Biochemist: This site on a bacterial histidine triad nucleotide-binding protein mixes hydrophobic side chains with charged groups and exposed loop backbone. How does a minibinder cover the greasy parts without leaving polar groups buried and unpaired?

The target: MNYDPNLKYDPDIFSKILSGEIKTKIIFENDDLFVFDWINPAAPIHILIVPKKDIPTINDLVETDDVLVGKMIIKASEIAKNLGIEEDGYRLIFNVNSGGGQHVFQIHLHLIAGRKLNWPPG

The starting binder: MRRRRSVEELAEEALRALRERFGPRYAEVEEVLRDILESEDAEYILNYIIRQADDPDQTLDEILYRAEVMAAYYAAARQ

Structure prediction before any mutation:
Amino acid sequence: MNYDPNLKYDPDIFSKILSGEIKTKIIFENDDLFVFDWINPAAPIHILIVPKKDIPTINDLVETDDVLVGKMIIKASEIAKNLGIEEDGYRLIFNVNSGGGQHVFQIHLHLIAGRKLNWPPG
Amino acid sequence: MRRRRSVEELAEEALRALRERFGPRYAEVEEVLRDILESEDAEYILNYIIRQADDPDQTLDEILYRAEVMAAYYAAARQ
């Protein structure tokens, strides 16, 4: 399957972003993580932090994934500092399964900012 | 009552900060500023630029890229 007109729901979309097949700004990459601007943003700043390890949902984490998830959260805070938005505020989100709004079944941490974020969520 | 700088005053400050730090790349800066000034939340983006121009690790290209992404979001949200 070489083309999908609904590319944003493509299960391989993160791999295609990492390879450069789908263009977006790659903000950070190392052996564990890659970080990029989301192609369909929900806020003026919408960045995804994605581990390279294949983990479909938060429910699939095992105990030895604790350091990896910690790295994702710490990277998010480092990105917020680099953007100068620590004091303005931001929200970190994991969506889990359909009830949480997950559409790509690889865990990814949303960093959203640049507008007022309402409470309650959703 | 808190004193609030106008969008025009913030734009002048942002432009000065970029020029002092990065020199004369006015054509690129002017295009991005035009998009920002048409945005409904221009104040947020302009304050972002002022802060980032003061960060020695930031490049002009990164600052302008992020500012334009924010402005584009606001333009799309109006539709």

Structural biologist: We can compare each mutant with the running best. Every structure and every effect on binding here comes from computation, not experiment.

Biochemist: Take binder edits Gln52→Arg and Tyr73→Val. Gln52 touches target Asn82 and Leu83, while Tyr73 lies along target loop Pro41 to Pro44, hydrogen-bonding to the Ala42 backbone.

Structural biologist: The pair is predicted to impair binding. No reliable pose emerges; valine may be too short to cover that loop, but either edit could be responsible.

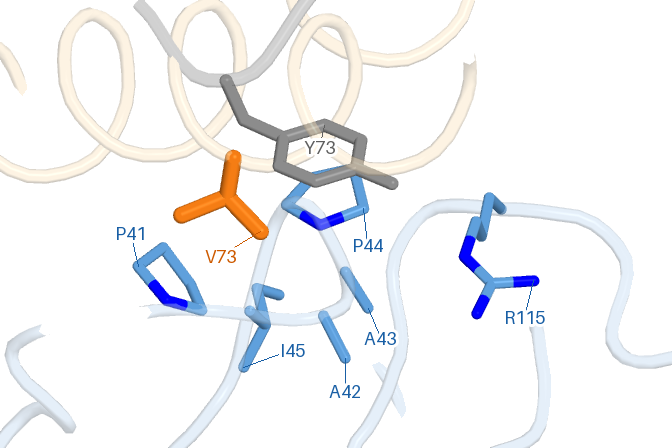
Tyr73→Val superposed on the earlier pose near target Pro41 to Ile45, with the old side chain gray, the new orange and target residues blue. These views use one predicted model apiece and draw its polar contacts as dashes; the text follows the consensus of the predictions, so the two can differ.

Biochemist: What about Tyr48→Phe, Arg51→Tyr, Tyr65→Arg and Tyr73→Asp? On the target, Tyr48 meets Leu83, Arg51 forms a salt bridge with Asp88, and Tyr65 hydrogen-bonds to Asp37.

Structural biologist: This mutant is less likely to bind, by the model. Its placement is uncertain, though giving up several polar pairings plausibly contributes.

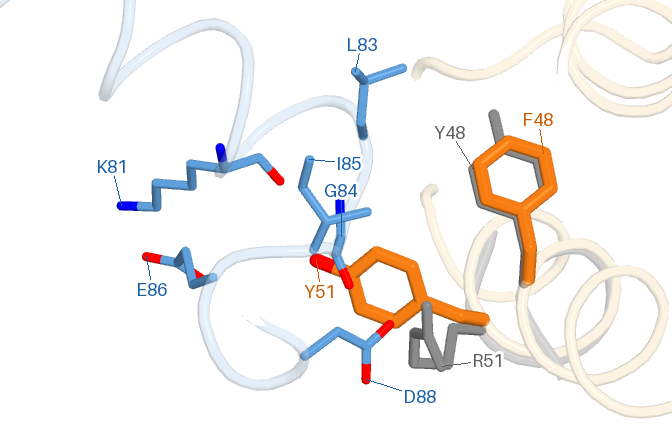
Arg51→Tyr and Tyr48→Phe overlaid on the earlier pose, near target Leu83, Gly84 and Asp88.

Biochemist: And Tyr48→Ile alone, where binder helix 3 meets target Leu83?

Structural biologist: The modelled interface improves, and this becomes the running best. Ile48 packs against target Ile85, and binder Asp41 and Tyr44 reach target Arg115, although hydrogen bonds from Tyr44 to target Asp88 and Gln52 to target Asn82 disappear. The smaller branched side chain may let the helix settle differently.

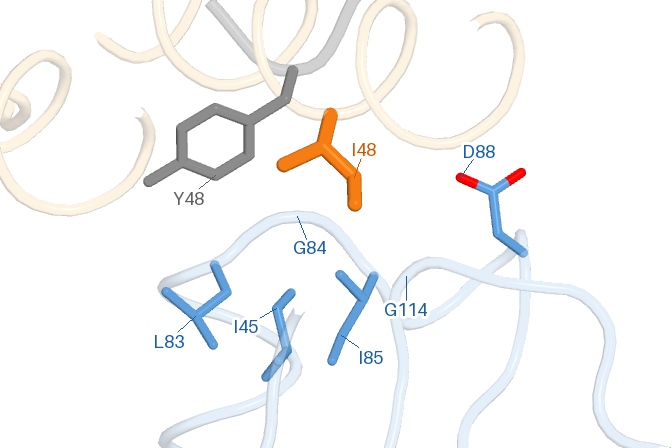
Tyr48→Ile among target Ile45, Leu83 and Ile85.

Biochemist: Now Met70→Tyr, Tyr73→Lys, Tyr74→Trp and Gln79→Thr? The first three, on helix 4, rest against target Pro44; Gln79 only grazes target Asn2.

Structural biologist: They are expected to reduce affinity sharply, with no dependable pose. Larger rings might crowd Pro44, and lysine lacks tyrosine's flat face.

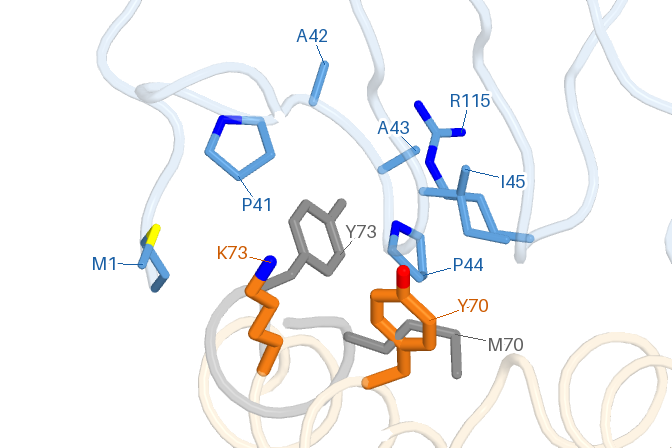
Tyr73→Lys and Met70→Tyr beside target Pro41 to Ile45.

Biochemist: Consider Asp41→Glu, Tyr44→Phe, Ile48→Leu and Ala76→Ser. Asp41 and Tyr44 contact target Arg115, Ile48 meets target Ile85, and Ala76 brushes target Met1.

Structural biologist: The combination is predicted to be damaging. Each edit is conservative, and without a trustworthy pose the contacts offer no explanation.

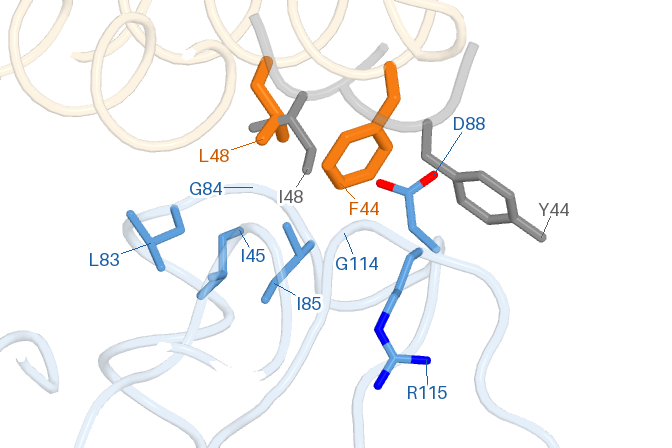
Tyr44→Phe and Ile48→Leu near target Ile85, Asp88 and Arg115.

Biochemist: What of Ile48→Tyr, Gln52→His, Arg66→Glu and Ala76→Asp? Gln52 now hydrogen-bonds to the target's Leu83 backbone, and Arg66 pairs with target Asp37.

Structural biologist: The modelled interface deteriorates badly, and the binder's position is unresolved. Glutamate probably repels Asp37, but the earlier gain at position 48 is also reversed.

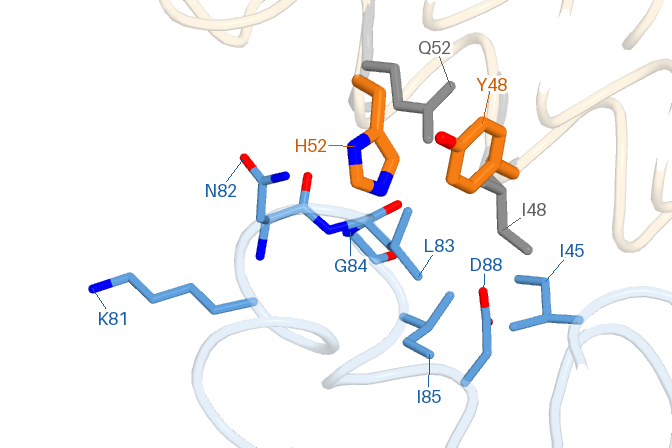
Ile48→Tyr and Gln52→His overlaid on the earlier pose, near target Asn82, Leu83 and Ile85.

Biochemist: And Ile45→Leu with Gln52→Met? Binder Ile45 touches target Pro44, and Gln52 has that backbone bond.

Structural biologist: These are expected to enhance affinity, and both are carried forward. On the target, Leu45 reaches Gly114 as well as Pro44, Met52 lies against Leu83, and binder Tyr65 picks up Ile27. Better hydrophobic packing may outweigh the lost bond, though neither edit is isolated.

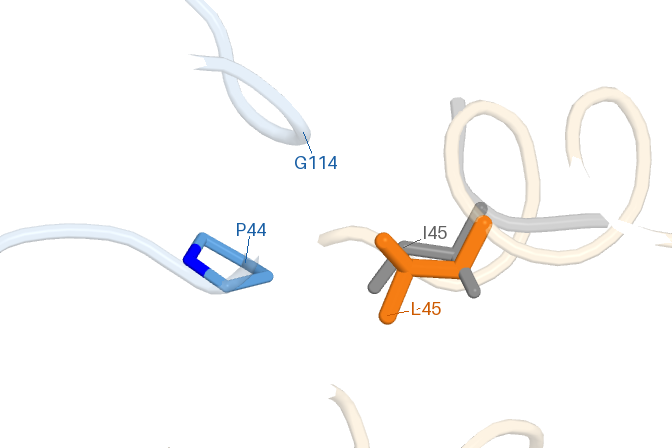
Ile45→Leu beside target Pro44 and Gly114.

Biochemist: Tyr65→Phe and Tyr73→Phe? These tyrosines hydrogen-bond to target Asp37 and Ala42, respectively.

Structural biologist: That mutant is far less likely to bind, by the model, and finds no convincing pose. Only the hydroxyls are removed, suggesting that at least one matters greatly.

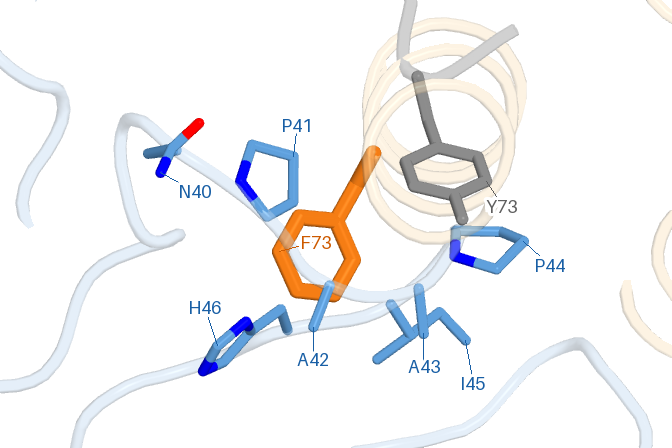
Tyr73→Phe overlaid on the earlier pose, along target Asn40 to His46.

Biochemist: How about Asp41→Asn with Arg51→Tyr? Asp41 touches target Arg115; Arg51 links the target's Gly84 backbone and Asp88.

Structural biologist: They are predicted to impair binding severely. The geometry is uncertain, but tyrosine cannot replace the salt bridge, and neutralizing Asp41 may weaken attraction to Arg115.

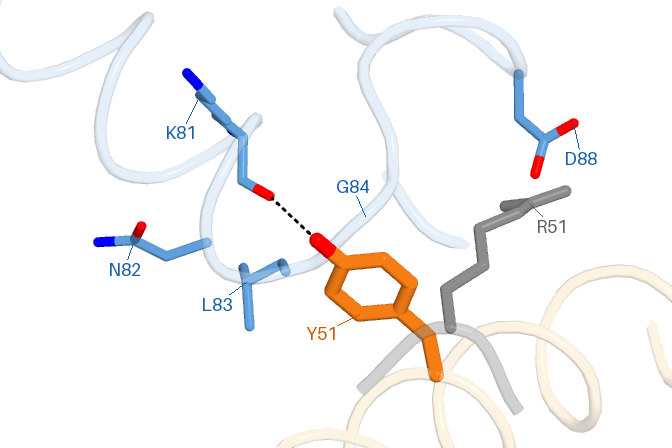
Arg51→Tyr near target Gly84 and Asp88.

Biochemist: Ile49→Leu, at a helix 3 position with no lasting target contact?

Structural biologist: It is predicted to be tolerated, with essentially no change, so the running best keeps Ile49. Leucine also makes no consistent contact, and binder Met52 slips off target Leu83 without evident cost.

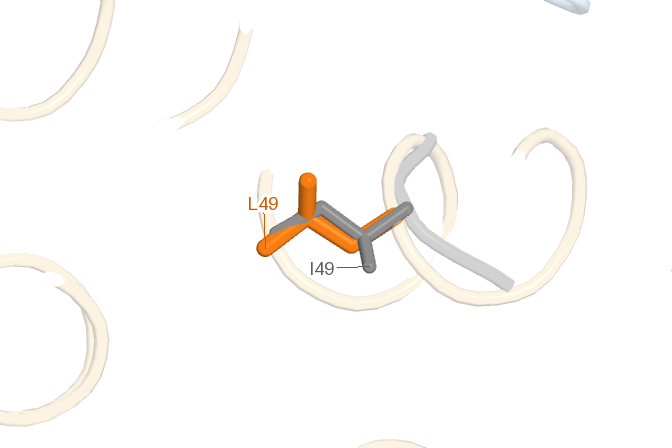
Ile49→Leu, with no target residue near enough to draw.

Biochemist: Arg66→Lys and Tyr73→Lys? Arg66 contacts target Asp37 and Leu83, and Tyr73 covers the target's Pro41 loop.

Structural biologist: Expected affinity falls steeply, and the binder cannot be placed reliably. Lysine keeps arginine's charge but lacks both its forked hydrogen-bonding group and tyrosine's ring; either loss could matter.

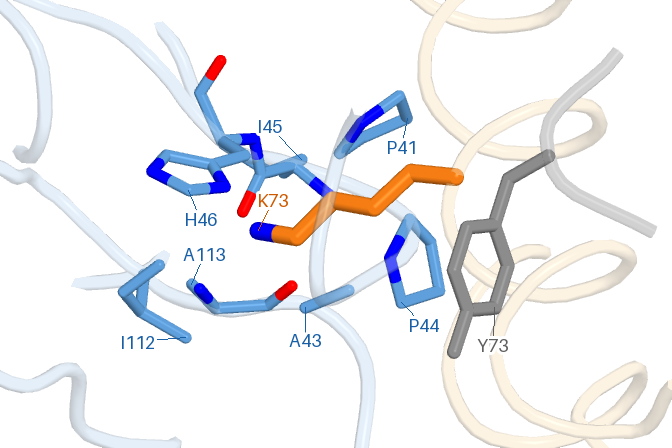
Tyr73→Lys overlaid on the earlier pose, near target Pro41, Ala43 and Pro44.

Biochemist: What about Tyr44→Arg and Glu62→Asn? Tyr44 lies against target Asp88 and Gly114 to Lys116, while Glu62 has no regular partner.

Structural biologist: Together they are predicted to improve binding, and both join the running best. Arg44 keeps those contacts except Lys116, and Asn62 skims target Lys25. Positive charge near Asp88 may help, although no salt bridge appears, and removing Glu62's charge could also contribute.

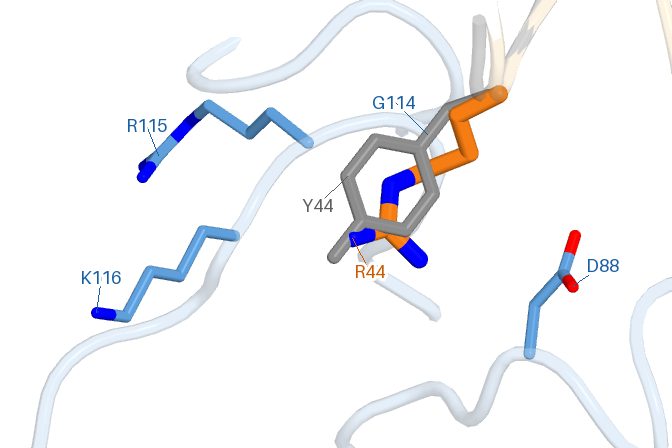
Tyr44→Arg beside target Asp88 and Gly114 to Lys116.

Biochemist: And Tyr65→Phe by itself? Tyr65 sits against target Lys25, Ile27 and Asp37, hydrogen-bonding to that aspartate.

Structural biologist: It is predicted to be highly damaging, leaving no well-defined pose. This isolates the hydroxyl, which probably gives Asp37 a partner where the binder displaces water.

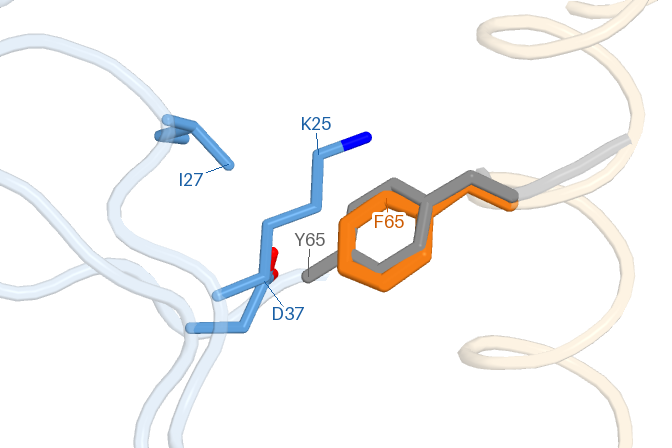
Tyr65→Phe overlaid on the earlier pose, near target Lys25, Ile27 and Asp37.

Biochemist: Asp55→Asn, in a binder loop that just reaches target Asn82?

Structural biologist: The modelled interface improves, so the edit stays. Asn55 hydrogen-bonds to the Asn82 backbone, and binder Gln58 gains a bond to the same residue. The likely reason is that an amide can donate a hydrogen bond, whereas a carboxylate cannot.

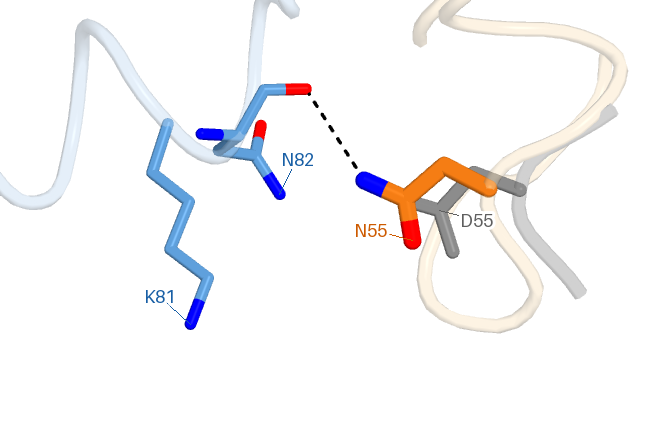
Asp55→Asn beside target Lys81 and Asn82.

Biochemist: Take Arg3→Glu, Asp54→Arg, Val69→Leu and Tyr74→Leu. The first two lack persistent contacts; Val69 touches target Asp37, and Tyr74 target Pro44.

Structural biologist: The set is predicted to be advantageous and is carried forward. Leu69 still meets Asp37, while Glu3, Arg54 and Leu74 have no stable target partner. The contacts don't explain the gain, but Tyr74's ring appears dispensable.

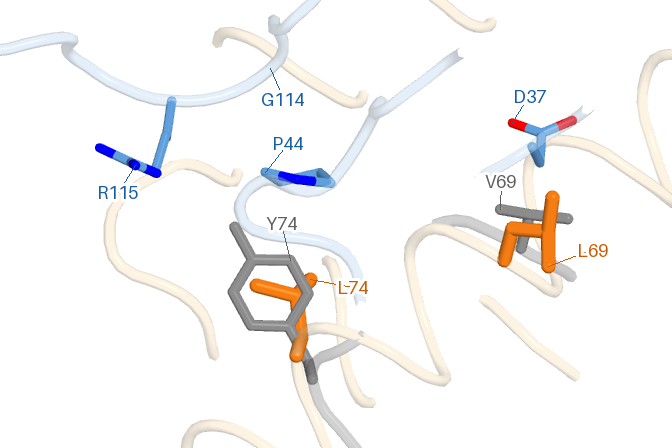
Val69→Leu and Tyr74→Leu with target Asp37, Pro44, Gly114 and Arg115.

Biochemist: Arg51→His, Asn55→Ser, Tyr65→Phe and Met70→Phe? Their present target partners include Asp88, Asn82, Asp37 and Ile45, respectively.

Structural biologist: This mutant is less likely to bind, by the model. His51 bonds to the target's Lys81 and Asn82 backbone but loses Asp88, Ser55 and Gln58 lose their bonds to Asn82, and Phe65 keeps only target Lys25. Phe70 packs as methionine does. New links from Arg44 to target Asp88 and Asn62 to target Lys25 apparently cannot compensate.

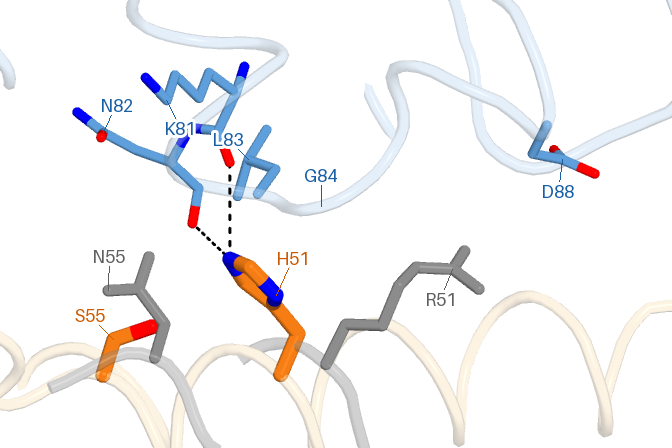
Arg51→His and Asn55→Ser near target Lys81 to Gly84 and Asp88.

Biochemist: And Arg44→Ser, Leu45→Val, Gln58→Phe and Tyr73→Phe? Arg44 and Leu45 both touch target Gly114; Gln58 and Tyr73 hydrogen-bond to target Asn82 and Ala42, respectively.

Structural biologist: The modelled interface deteriorates greatly. Ser44 bonds to the Gly114 backbone but gives up target Asp88 and Arg115, and Val45 retains only target Pro44. Both phenylalanines pack against the target without the old hydrogen bonds. Lost reach and lost polar pairing may both contribute.

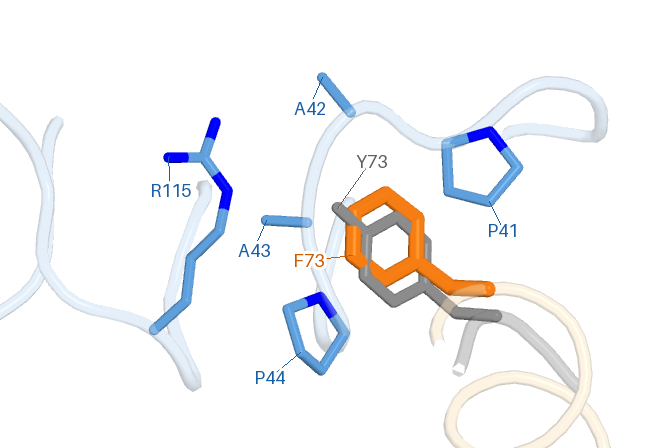
Tyr73→Phe against target Pro41 to Pro44 and Arg115.

Biochemist: Which design comes out best overall?

Structural biologist: The one carrying Arg3→Glu, Tyr44→Arg, Ile45→Leu, Tyr48→Ile, Gln52→Met, Asp54→Arg, Asp55→Asn, Glu62→Asn, Val69→Leu and Tyr74→Leu. It is predicted to bind far better than the starting binder, with a confidently modelled interface.

Its sequence: MRERRSVEELAEEALRALRERFGPRYAEVEEVLRDILESEDAERLLNIIIRMARNPDQTLDNILYRAELMAAYLAAARQ

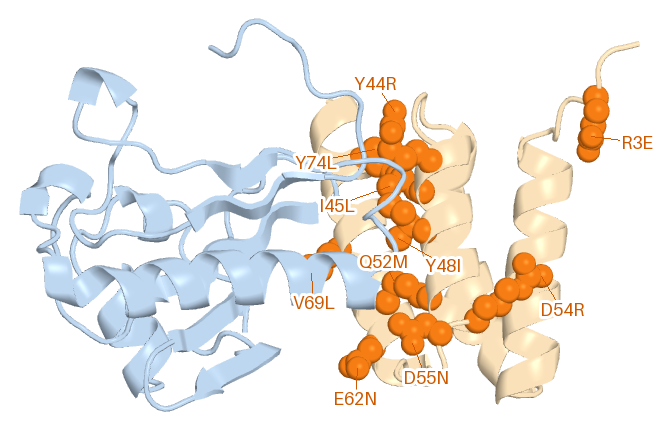
The whole final complex, with the target pale blue, the binder pale orange and side chains differing from the start as orange spheres.

Biochemist: So what does this target want from a binder?

Structural biologist: The predictions favor aliphatic packing bordered by specific polar partners. Single edits give the clearest evidence: Tyr65 with its hydroxyl on target Asp37, compact Ile48 on target Ile85, and neutral Asn55 on the target's Asn82 backbone.

Combined edits support the rest less directly. They favor Arg51 and Arg66 opposite target Asp88 and Asp37, Tyr73 along the target's Pro41 loop, Gln58 at target Asn82, and a long side chain such as Arg44 near target Gly114. Leu45 and Met70 provide hydrophobic cover for target Pro44, as Met52 does for target Leu83.

The predictions argue against a bulky ring at binder position 48, an acid facing target Asp37, replacing Arg51 or Tyr73, and especially removing the hydroxyl of Tyr65.